The target is a bacterial PPC domain-containing protein.

Target sequence: MKSKKFGDKIVVRIDKGEDVLSILKKVCEDNSIRAGTVQGIGALSKAEIGLIDLKTKQYKTRKLEGIYEVTSLLGNITIMNDEVRLHIHITLSDDDCNTMGGHLFMGEVGVTCEVIITEMDADIGRKLDAELGVNLLDF

Starting nanobody, numbered sequentially along the chain: QVQLQESGGGLVQAGGSLRLSCAASGSIDDSFQIGWYRQAPGKQRELVAVIQGRQTSYADSVKGRFTISRDNAKNTVYLQMDSLRPEDTAVYYCNALTEKGGLKNYWGQGTQVTVSS

Backbone model:
Amino acid sequence: MKSKKFGDKIVVRIDKGEDVLSILKKVCEDNSIRAGTVQGIGALSKAEIGLIDLKTKQYKTRKLEGIYEVTSLLGNITIMNDEVRLHIHITLSDDDCNTMGGHLFMGEVGVTCEVIITEMDADIGRKLDAELGVNLLDF
Amino acid sequence: QVQLQESGGGLVQAGGSLRLSCAASGSIDDSFQIGWYRQAPGKQRELVAVIQGRQTSYADSVKGRFTISRDNAKNTVYLQMDSLRPEDTAVYYCNALTEKGGLKNYWGQGTQVTVSS
Repeated sequence: MKSKKFGDKIVVRIDKGEDVLSILKKVCEDNSIRAGTVQGIGALSKAEIGLIDLKTKQYKTRKLEGIYEVTSLLGNITIMNDEVRLHIHITLSDDDCNTMGGHLFMGEVGVTCEVIITEMDADIGRKLDAELGVNLLDF
Repeated sequence: QVQLQESGGGLVQAGGSLRLSCAASGSIDDSFQIGWYRQAPGKQRELVAVIQGRQTSYADSVKGRFTISRDNAKNTVYLQMDSLRPEDTAVYYCNALTEKGGLKNYWGQGTQVTVSS
């Protein structure tokens, strides 16, 4: 991967074979990012995406293999239990231009992935909520 | 590979207390969200309490009566259940969930709690 900071923004190129979440977490840690936004486009060769089931409070996921276009990668950066937490939703297109999306659990880059991180000068956390079964923004 | 084993269930009179234990085999770090779920006969499984790192959260039906805690040295999570009611009767399941390195989700086999009136 390659990254460079320009003011409050970090440009990240994630290379073939690298995991999107692992690379973005490392970039946040290396630059002491505690809060911010994430946006990007690219292509993945493997992905795990899903959504919360509000009845069971458990995730339903799908594992995808093959080349998928990343038409949107959007998320935020917070701190939970003194550690960087990325919350990223992704929209993917297949070779027929059918789209699918959800919460990103894993994404291996298939060609390249281009991400911009915008740092916020803020303390934004996460709070467990057993009634919803999710970690809410806490500010 | 993580395996979860619940213990501490049984029969107790209303107003009594029980402590459930969930012993984990394998490495569980602070990235894991550990939860207690319960399922009464004919009902859907519901989340009762959850712990991740230093944070805890409870379903409204058990707030003030149940306490979740974790002993990292023993690789064990506890559910202290006080002021038990007949409606707390269920099979209680331990769950361990992490998103680190993809979604990983582990369940125990469950322990029966029966609260007599």

All structures and binding effects described here come from computation, not measurement.

The mutant carrying Gly53→Arg and Asn95→Ile behaves as a severely compromised binder in the prediction. In the template, the best design so far, CDR2's Gly53 grazes target Asn81 and CDR3's Asn95 hydrogen-bonds to target Gln58. The mutant has no reliable pose, but arginine may crowd its site, and isoleucine's side chain cannot hydrogen-bond.

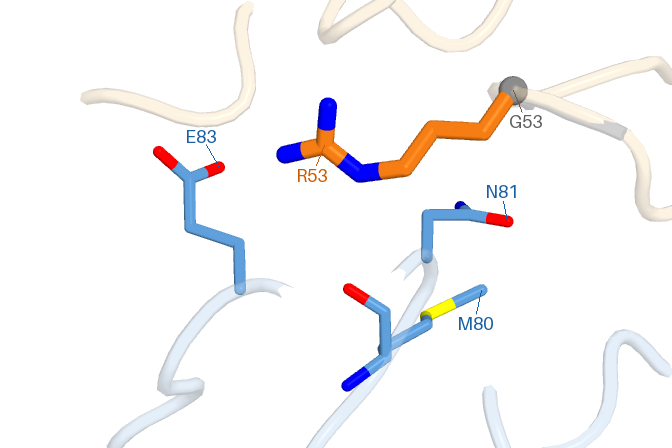
Gly53→Arg, overlaid on the template's pose near target Met80, Asn81 and Glu83, with the old side chain gray, the new orange and target residues blue. The close-ups each come from a single predicted structure, whose polar contacts are dashed; the description keeps to bonds found in a majority of the models.

For Gln55→Tyr with Gly102→Arg, much weaker binding is computed. CDR2's Gln55 normally rests on target Leu128 and hydrogen-bonds to the backbone there and at Arg126, while CDR3's Gly102 skims target Glu48, Phe105 and Met106. The mutant cannot be placed confidently; either larger side chain might disturb the fit.

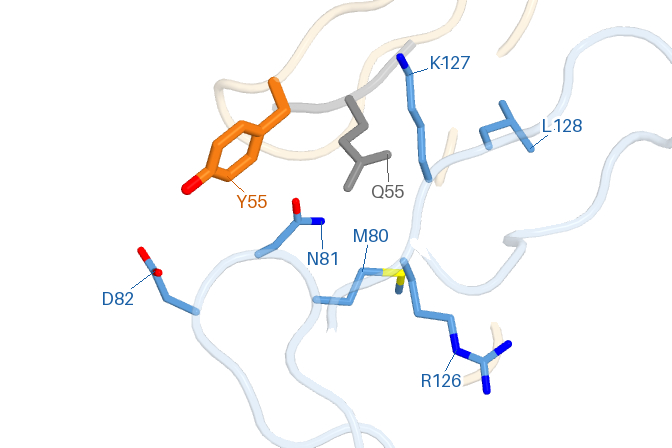
Gln55→Tyr near target Met80, Asn81, Asp82 and Arg126 to Leu128.

Under Thr56→Leu and Ser57→Arg, both in CDR2, predicted binding goes down sharply. Thr56 hardly meets the target, but Ser57 nestles against target Leu128, Asp129 and Ala130, hydrogen-bonding to the Ala130 backbone. No dependable pose emerges, perhaps because arginine overfills that space.

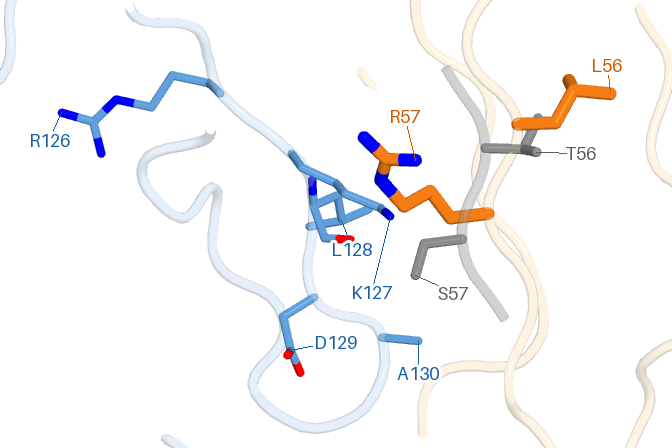
Thr56→Leu and Ser57→Arg beside target Arg126 to Ala130.

With Gln52→Leu and Leu103→Tyr introduced, the modelled affinity rises. In CDR2, Leu52 keeps the glutamine's backbone hydrogen bond to target Asn81 and its contact with target Met80 and Leu128, greasy neighbours that should suit leucine. In CDR3, Tyr103 keeps a backbone bond to target Glu48 and packing against target Tyr59 and Phe105. It also reaches target Thr61 and hydrogen-bonds to Gln58 and the Tyr59 backbone. Either replacement could contribute, and this mutant becomes the template.

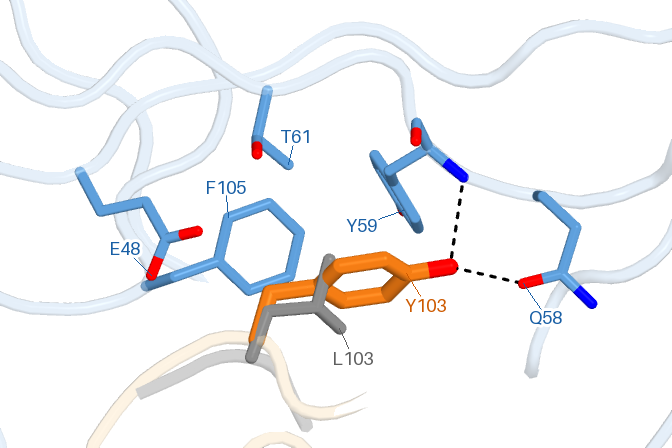
Leu103→Tyr among target Glu48, Gln58, Tyr59, Thr61 and Phe105.

The mutant combining Arg54→Ser, Ser57→Phe and Tyr103→Met is predicted to be a far poorer binder. CDR2's Arg54 only brushes target Asn81 in this template. With no trustworthy pose, the likelier causes are a bulky ring replacing Ser57 beside target Ala130 and the loss of Tyr103's ring and hydroxyl.

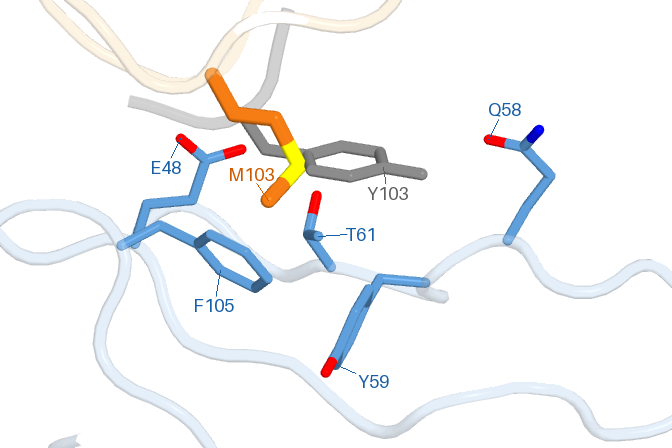
Tyr103→Met, overlaid on the template's pose near target Glu48, Gln58, Tyr59, Thr61 and Phe105.

Calculation gives Ile51→Trp with Ser57→Phe much weaker binding. CDR2's Trp51 lacks even the isoleucine's faint contact with target Leu128. Phe57 merely grazes target Leu128 and Ala130, giving up the serine's packing and hydrogen bond. Binder Gln55 and Asp60 also lose bonds to target Arg126 and Glu131, suggesting that the added bulk pushes this whole stretch away.

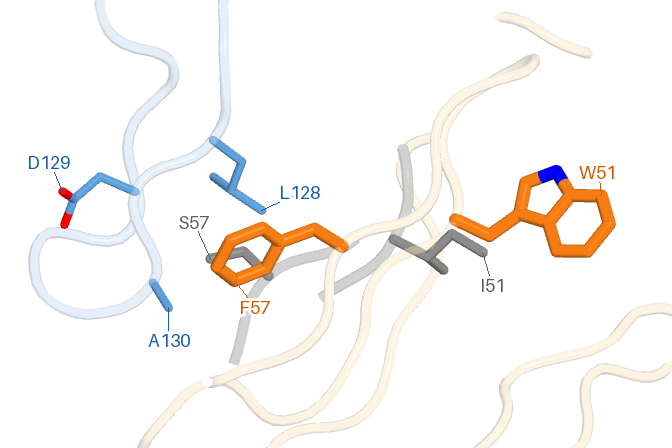
Ile51→Trp and Ser57→Phe beside target Leu128, Asp129 and Ala130.

When Asp30→Ser, Gln33→Arg and Tyr58→Pro are made together, predicted binding goes up. In CDR1, Asp30 had no stable contact, whereas Ser30 hydrogen-bonds to target Glu83, which an aspartate would tend to repel. Gln33 only skimmed the surface, but the longer Arg33 lies against target Leu128 and hydrogen-bonds to the target backbone at Lys57 and Gly133. CDR2's Pro58, like the tyrosine, just brushes target Ala130. Binder Tyr37 and Leu97 now press on target Gln58, although Tyr103 loses its bond there. The CDR1 contacts plausibly drive the gain, and all three replacements enter the template.

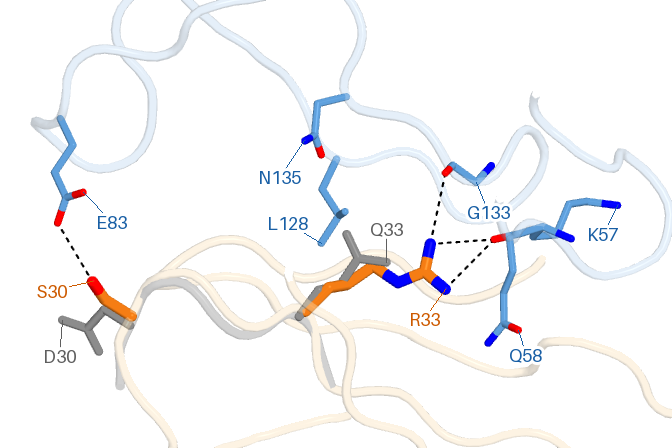
Asp30→Ser and Gln33→Arg with target Lys57, Gln58, Glu83, Leu128, Gly133 and Asn135.

With Leu97→Ile and Lys104→His in CDR3, the computed affinity increases. Ile97 leans on target Gln58 as the leucine did, neither residue at binder position 104 holds a lasting contact, and binder Glu99 loses its hydrogen bond to target His103. The contacts do not explain the gain. Both replacements join the template.

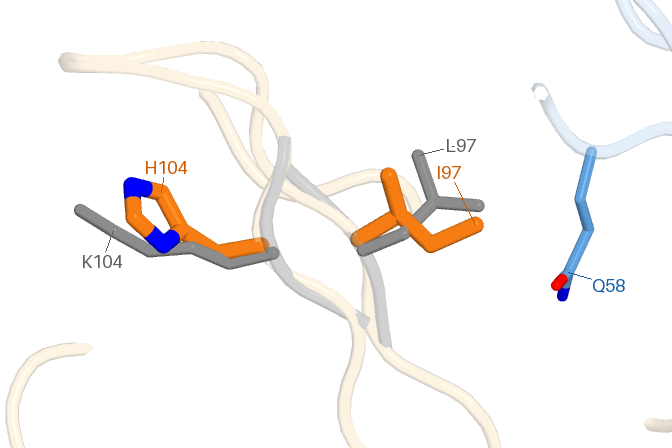
Leu97→Ile and Lys104→His with target Gln58.

The mutant bearing Gln55→Leu, Ala59→Tyr and Tyr103→Ser is modelled as a greatly weakened binder, with no credible pose. Leucine cannot reproduce Gln55's hydrogen bonds, and serine is too small to span target Tyr59, Thr61 and Phe105. CDR2's Ala59, only lightly touching target Ala130 and Glu131, also becomes much larger. Any of these could be responsible.

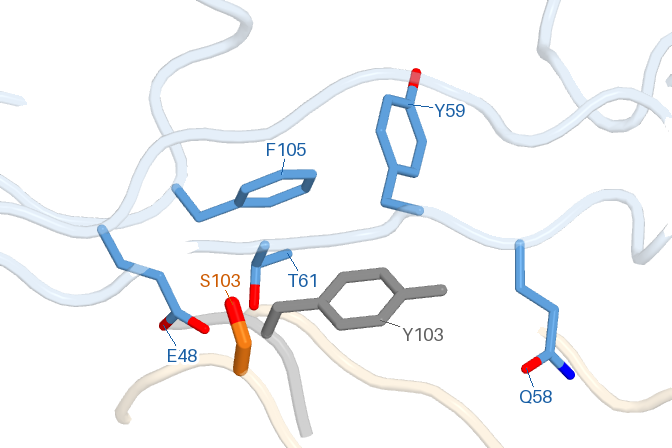
Tyr103→Ser, overlaid on the template's pose near target Glu48, Gln58, Tyr59, Thr61 and Phe105.

For Ser30→Asp with Ile97→Phe, weaker binding is computed. Restoring the aspartate removes the hydrogen bond to target Glu83, consistent with a neutral donor suiting that acidic neighbour. Phe97 rests on target Tyr59 instead of Gln58. Binder Glu99 and Tyr103 recover their bonds to target His103 and Gln58, evidently without compensating.

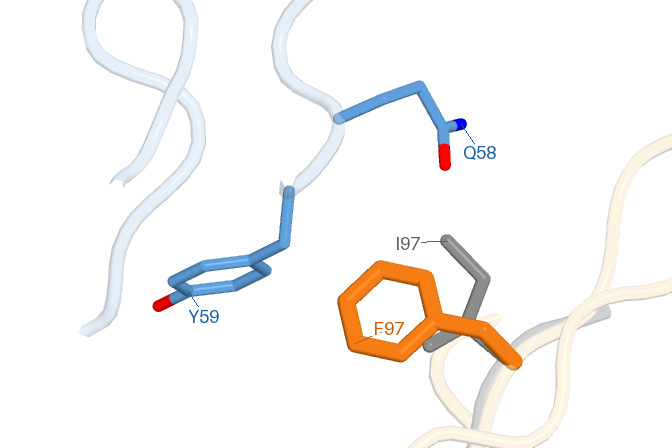
Ile97→Phe beside target Gln58 and Tyr59.

On reverting two positions, Leu52→Gln and Ile97→Leu, predicted binding goes down. Gln52 keeps the leucine's contacts and adds a hydrogen bond to target Asn135, while Leu97 no longer holds against target Gln58. Nonpolar fit may matter more here than an extra hydrogen bond, though the two reversions cannot be separated.

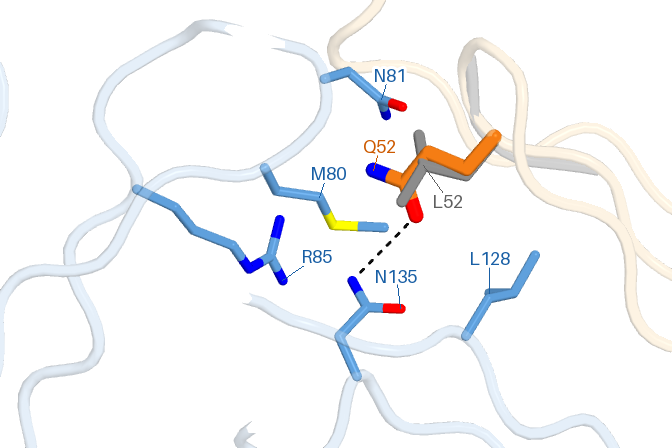
Leu52→Gln among target Met80, Asn81, Arg85, Leu128 and Asn135.

With Gly101→Asp and Tyr103→Phe introduced, the expected affinity falls steeply. CDR3's Gly101 skims target Phe105 and Met106, whereas Asp101 makes no persistent contact. Phe103 preserves the ring packing but loses the hydrogen bond to the target's Tyr59 backbone, and binder Ile97 leaves target Gln58. The missing hydroxyl may matter, as may a charge and reduced flexibility in the loop.

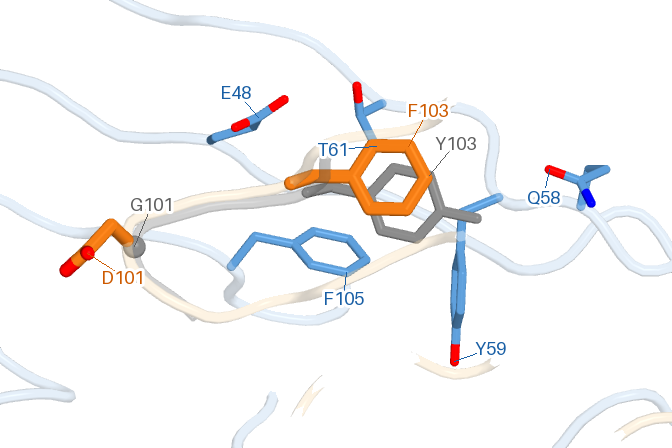
Gly101→Asp and Tyr103→Phe with target Glu48, Gln58, Tyr59, Thr61 and Phe105.

The mutant with Thr56→Ser and Gly102→Leu behaves as a much worse binder in the model. Ser56 grazes target Leu128 just as threonine did. In this template, Gly102 forms a backbone-to-backbone hydrogen bond with target Phe105, which Leu102 trades for contact with target Met106. Binder Ser30, Ile97 and Glu99 lose contacts too, while Lys100 pairs with target Glu83 but approaches the like-charged Lys25. The leucine probably reshapes CDR3.

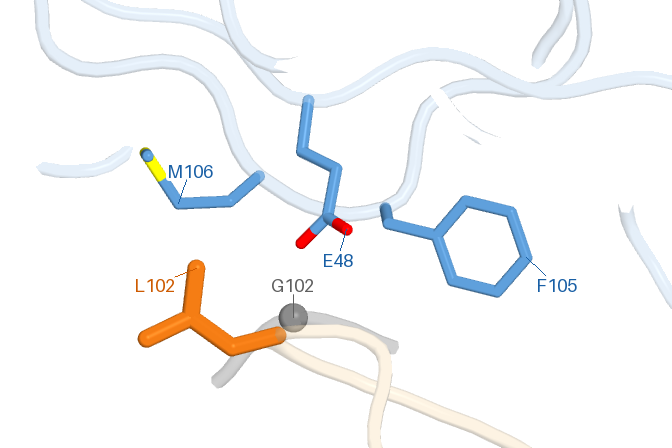
Gly102→Leu beside target Glu48, Phe105 and Met106.

Gln55→Trp with Tyr103→Val yields far weaker computed binding. The pose is unresolved, but both replacements remove well-connected side chains. Tryptophan is unlikely to match the glutamine's bonds to target Arg126 and Leu128, and valine lacks the tyrosine's reach and hydroxyl.

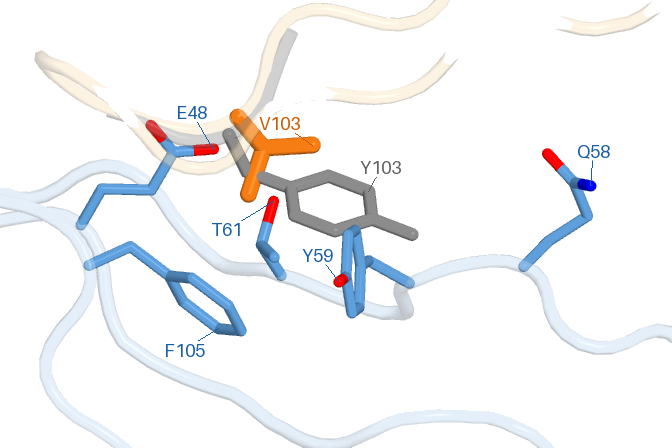
Tyr103→Val near target Glu48, Gln58, Tyr59, Thr61 and Phe105.

After Leu52→Glu and Tyr103→Leu, predicted binding drops substantially. Glu52 retains the leucine's contacts and adds a salt bridge to target Arg85 and a hydrogen bond to target Asn135. Leu103 keeps its packing but loses the bond to the target's Tyr59 backbone, and binder Arg33 and Ile97 lose contacts with target Lys57 and Gln58. Placing a charge against target Met80 and Leu128 may cost more than the salt bridge repays, or the lost tyrosine may dominate.

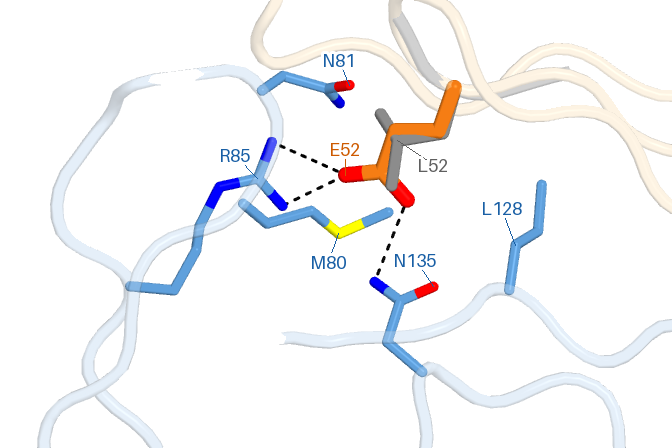
Leu52→Glu among target Met80, Asn81, Arg85, Leu128 and Asn135.

With Ser57→His and Gly101→Tyr in place, the modelled affinity falls a long way. His57 keeps the serine's contacts, Tyr101 only brushes target Ser22, Phe105 and Met106, and binder Leu52 slips off target Leu128. These modest shifts do not readily explain so large a loss.

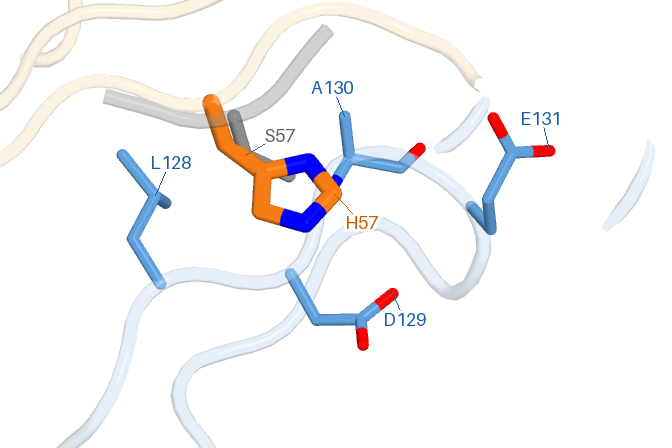
Ser57→His beside target Leu128 to Glu131.

The mutant pairing Gly53→Tyr with Glu99→Phe is predicted to be a badly impaired binder. In the template, Gly53 lies by target Asn81 and CDR3's Glu99 rests on target Phe105. No convincing pose is found, so crowding by either new ring is only a guess.

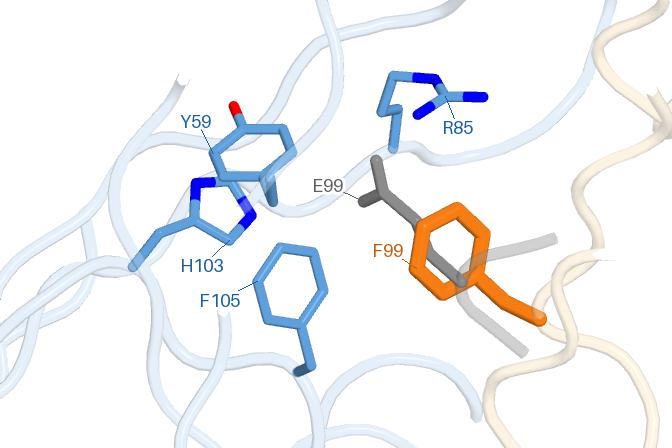
Glu99→Phe, overlaid on the template's pose near target Tyr59, Arg85, His103 and Phe105.

For Ile51→Phe, Gln55→Asp and Tyr103→Trp together, much weaker binding is computed, with no settled pose. Ile51 contributes little direct contact, but phenylalanine could distort CDR2. Aspartate is shorter than Gln55 and cannot donate hydrogen bonds to the target backbone, while tryptophan may not fit Tyr103's place beside target Tyr59 and Phe105.

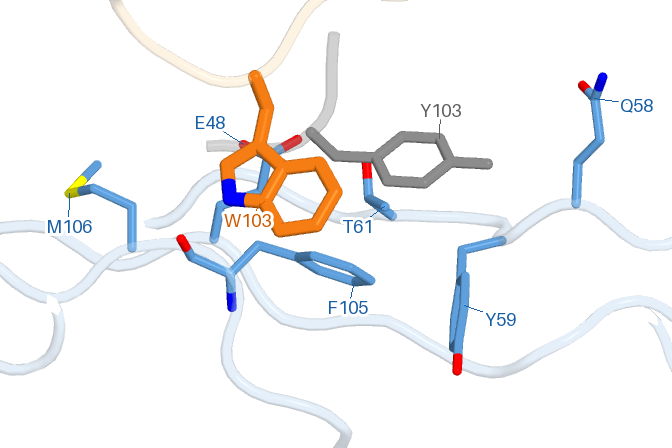
Tyr103→Trp, overlaid on the template's pose near target Glu48, Gln58, Tyr59, Thr61, Phe105 and Met106.

The best design overall carries Asp30→Ser, Gln33→Arg, Gln52→Leu, Tyr58→Pro, Leu97→Ile, Leu103→Tyr and Lys104→His. It has a confidently modelled interface and is predicted to bind far better than the starting nanobody.

Final sequence: QVQLQESGGGLVQAGGSLRLSCAASGSIDSSFRIGWYRQAPGKQRELVAVILGRQTSPADSVKGRFTISRDNAKNTVYLQMDSLRPEDTAVYYCNAITEKGGYHNYWGQGTQVTVSS

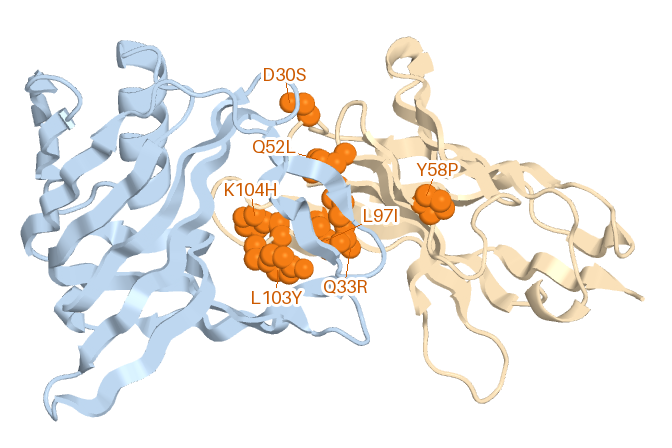
The final complex, with the target pale blue, the binder pale orange and side chains that differ from the start as orange spheres.

Because replacements always come in groups, the preferences at single positions remain inferences. In CDR2, the predictions favor a nonpolar leucine at 52 against target Met80 and Leu128, glutamine at 55 to bond with the target backbone, and a small serine at 57 beside target Ala130. In CDR3, they favor isoleucine at 97 against target Gln58, glycine at 102 next to target Phe105, and tyrosine at 103, with a ring for packing and a hydroxyl for hydrogen bonding. Binder Tyr37, Asn95 and Asn105 supply polar partners for target Gln58. In CDR1, the favored pair is a neutral donor at 30 for target Glu83 and a long arginine at 33 reaching the target's Lys57 backbone.

The predictions disfavor mutants that add bulk at binder positions 51, 53, 57, 101 or 102, put an acid at 30 or 52, or give up Gln55 or Tyr103. A new hydrogen bond or salt bridge does not guarantee better predicted binding when existing contacts are lost along the way.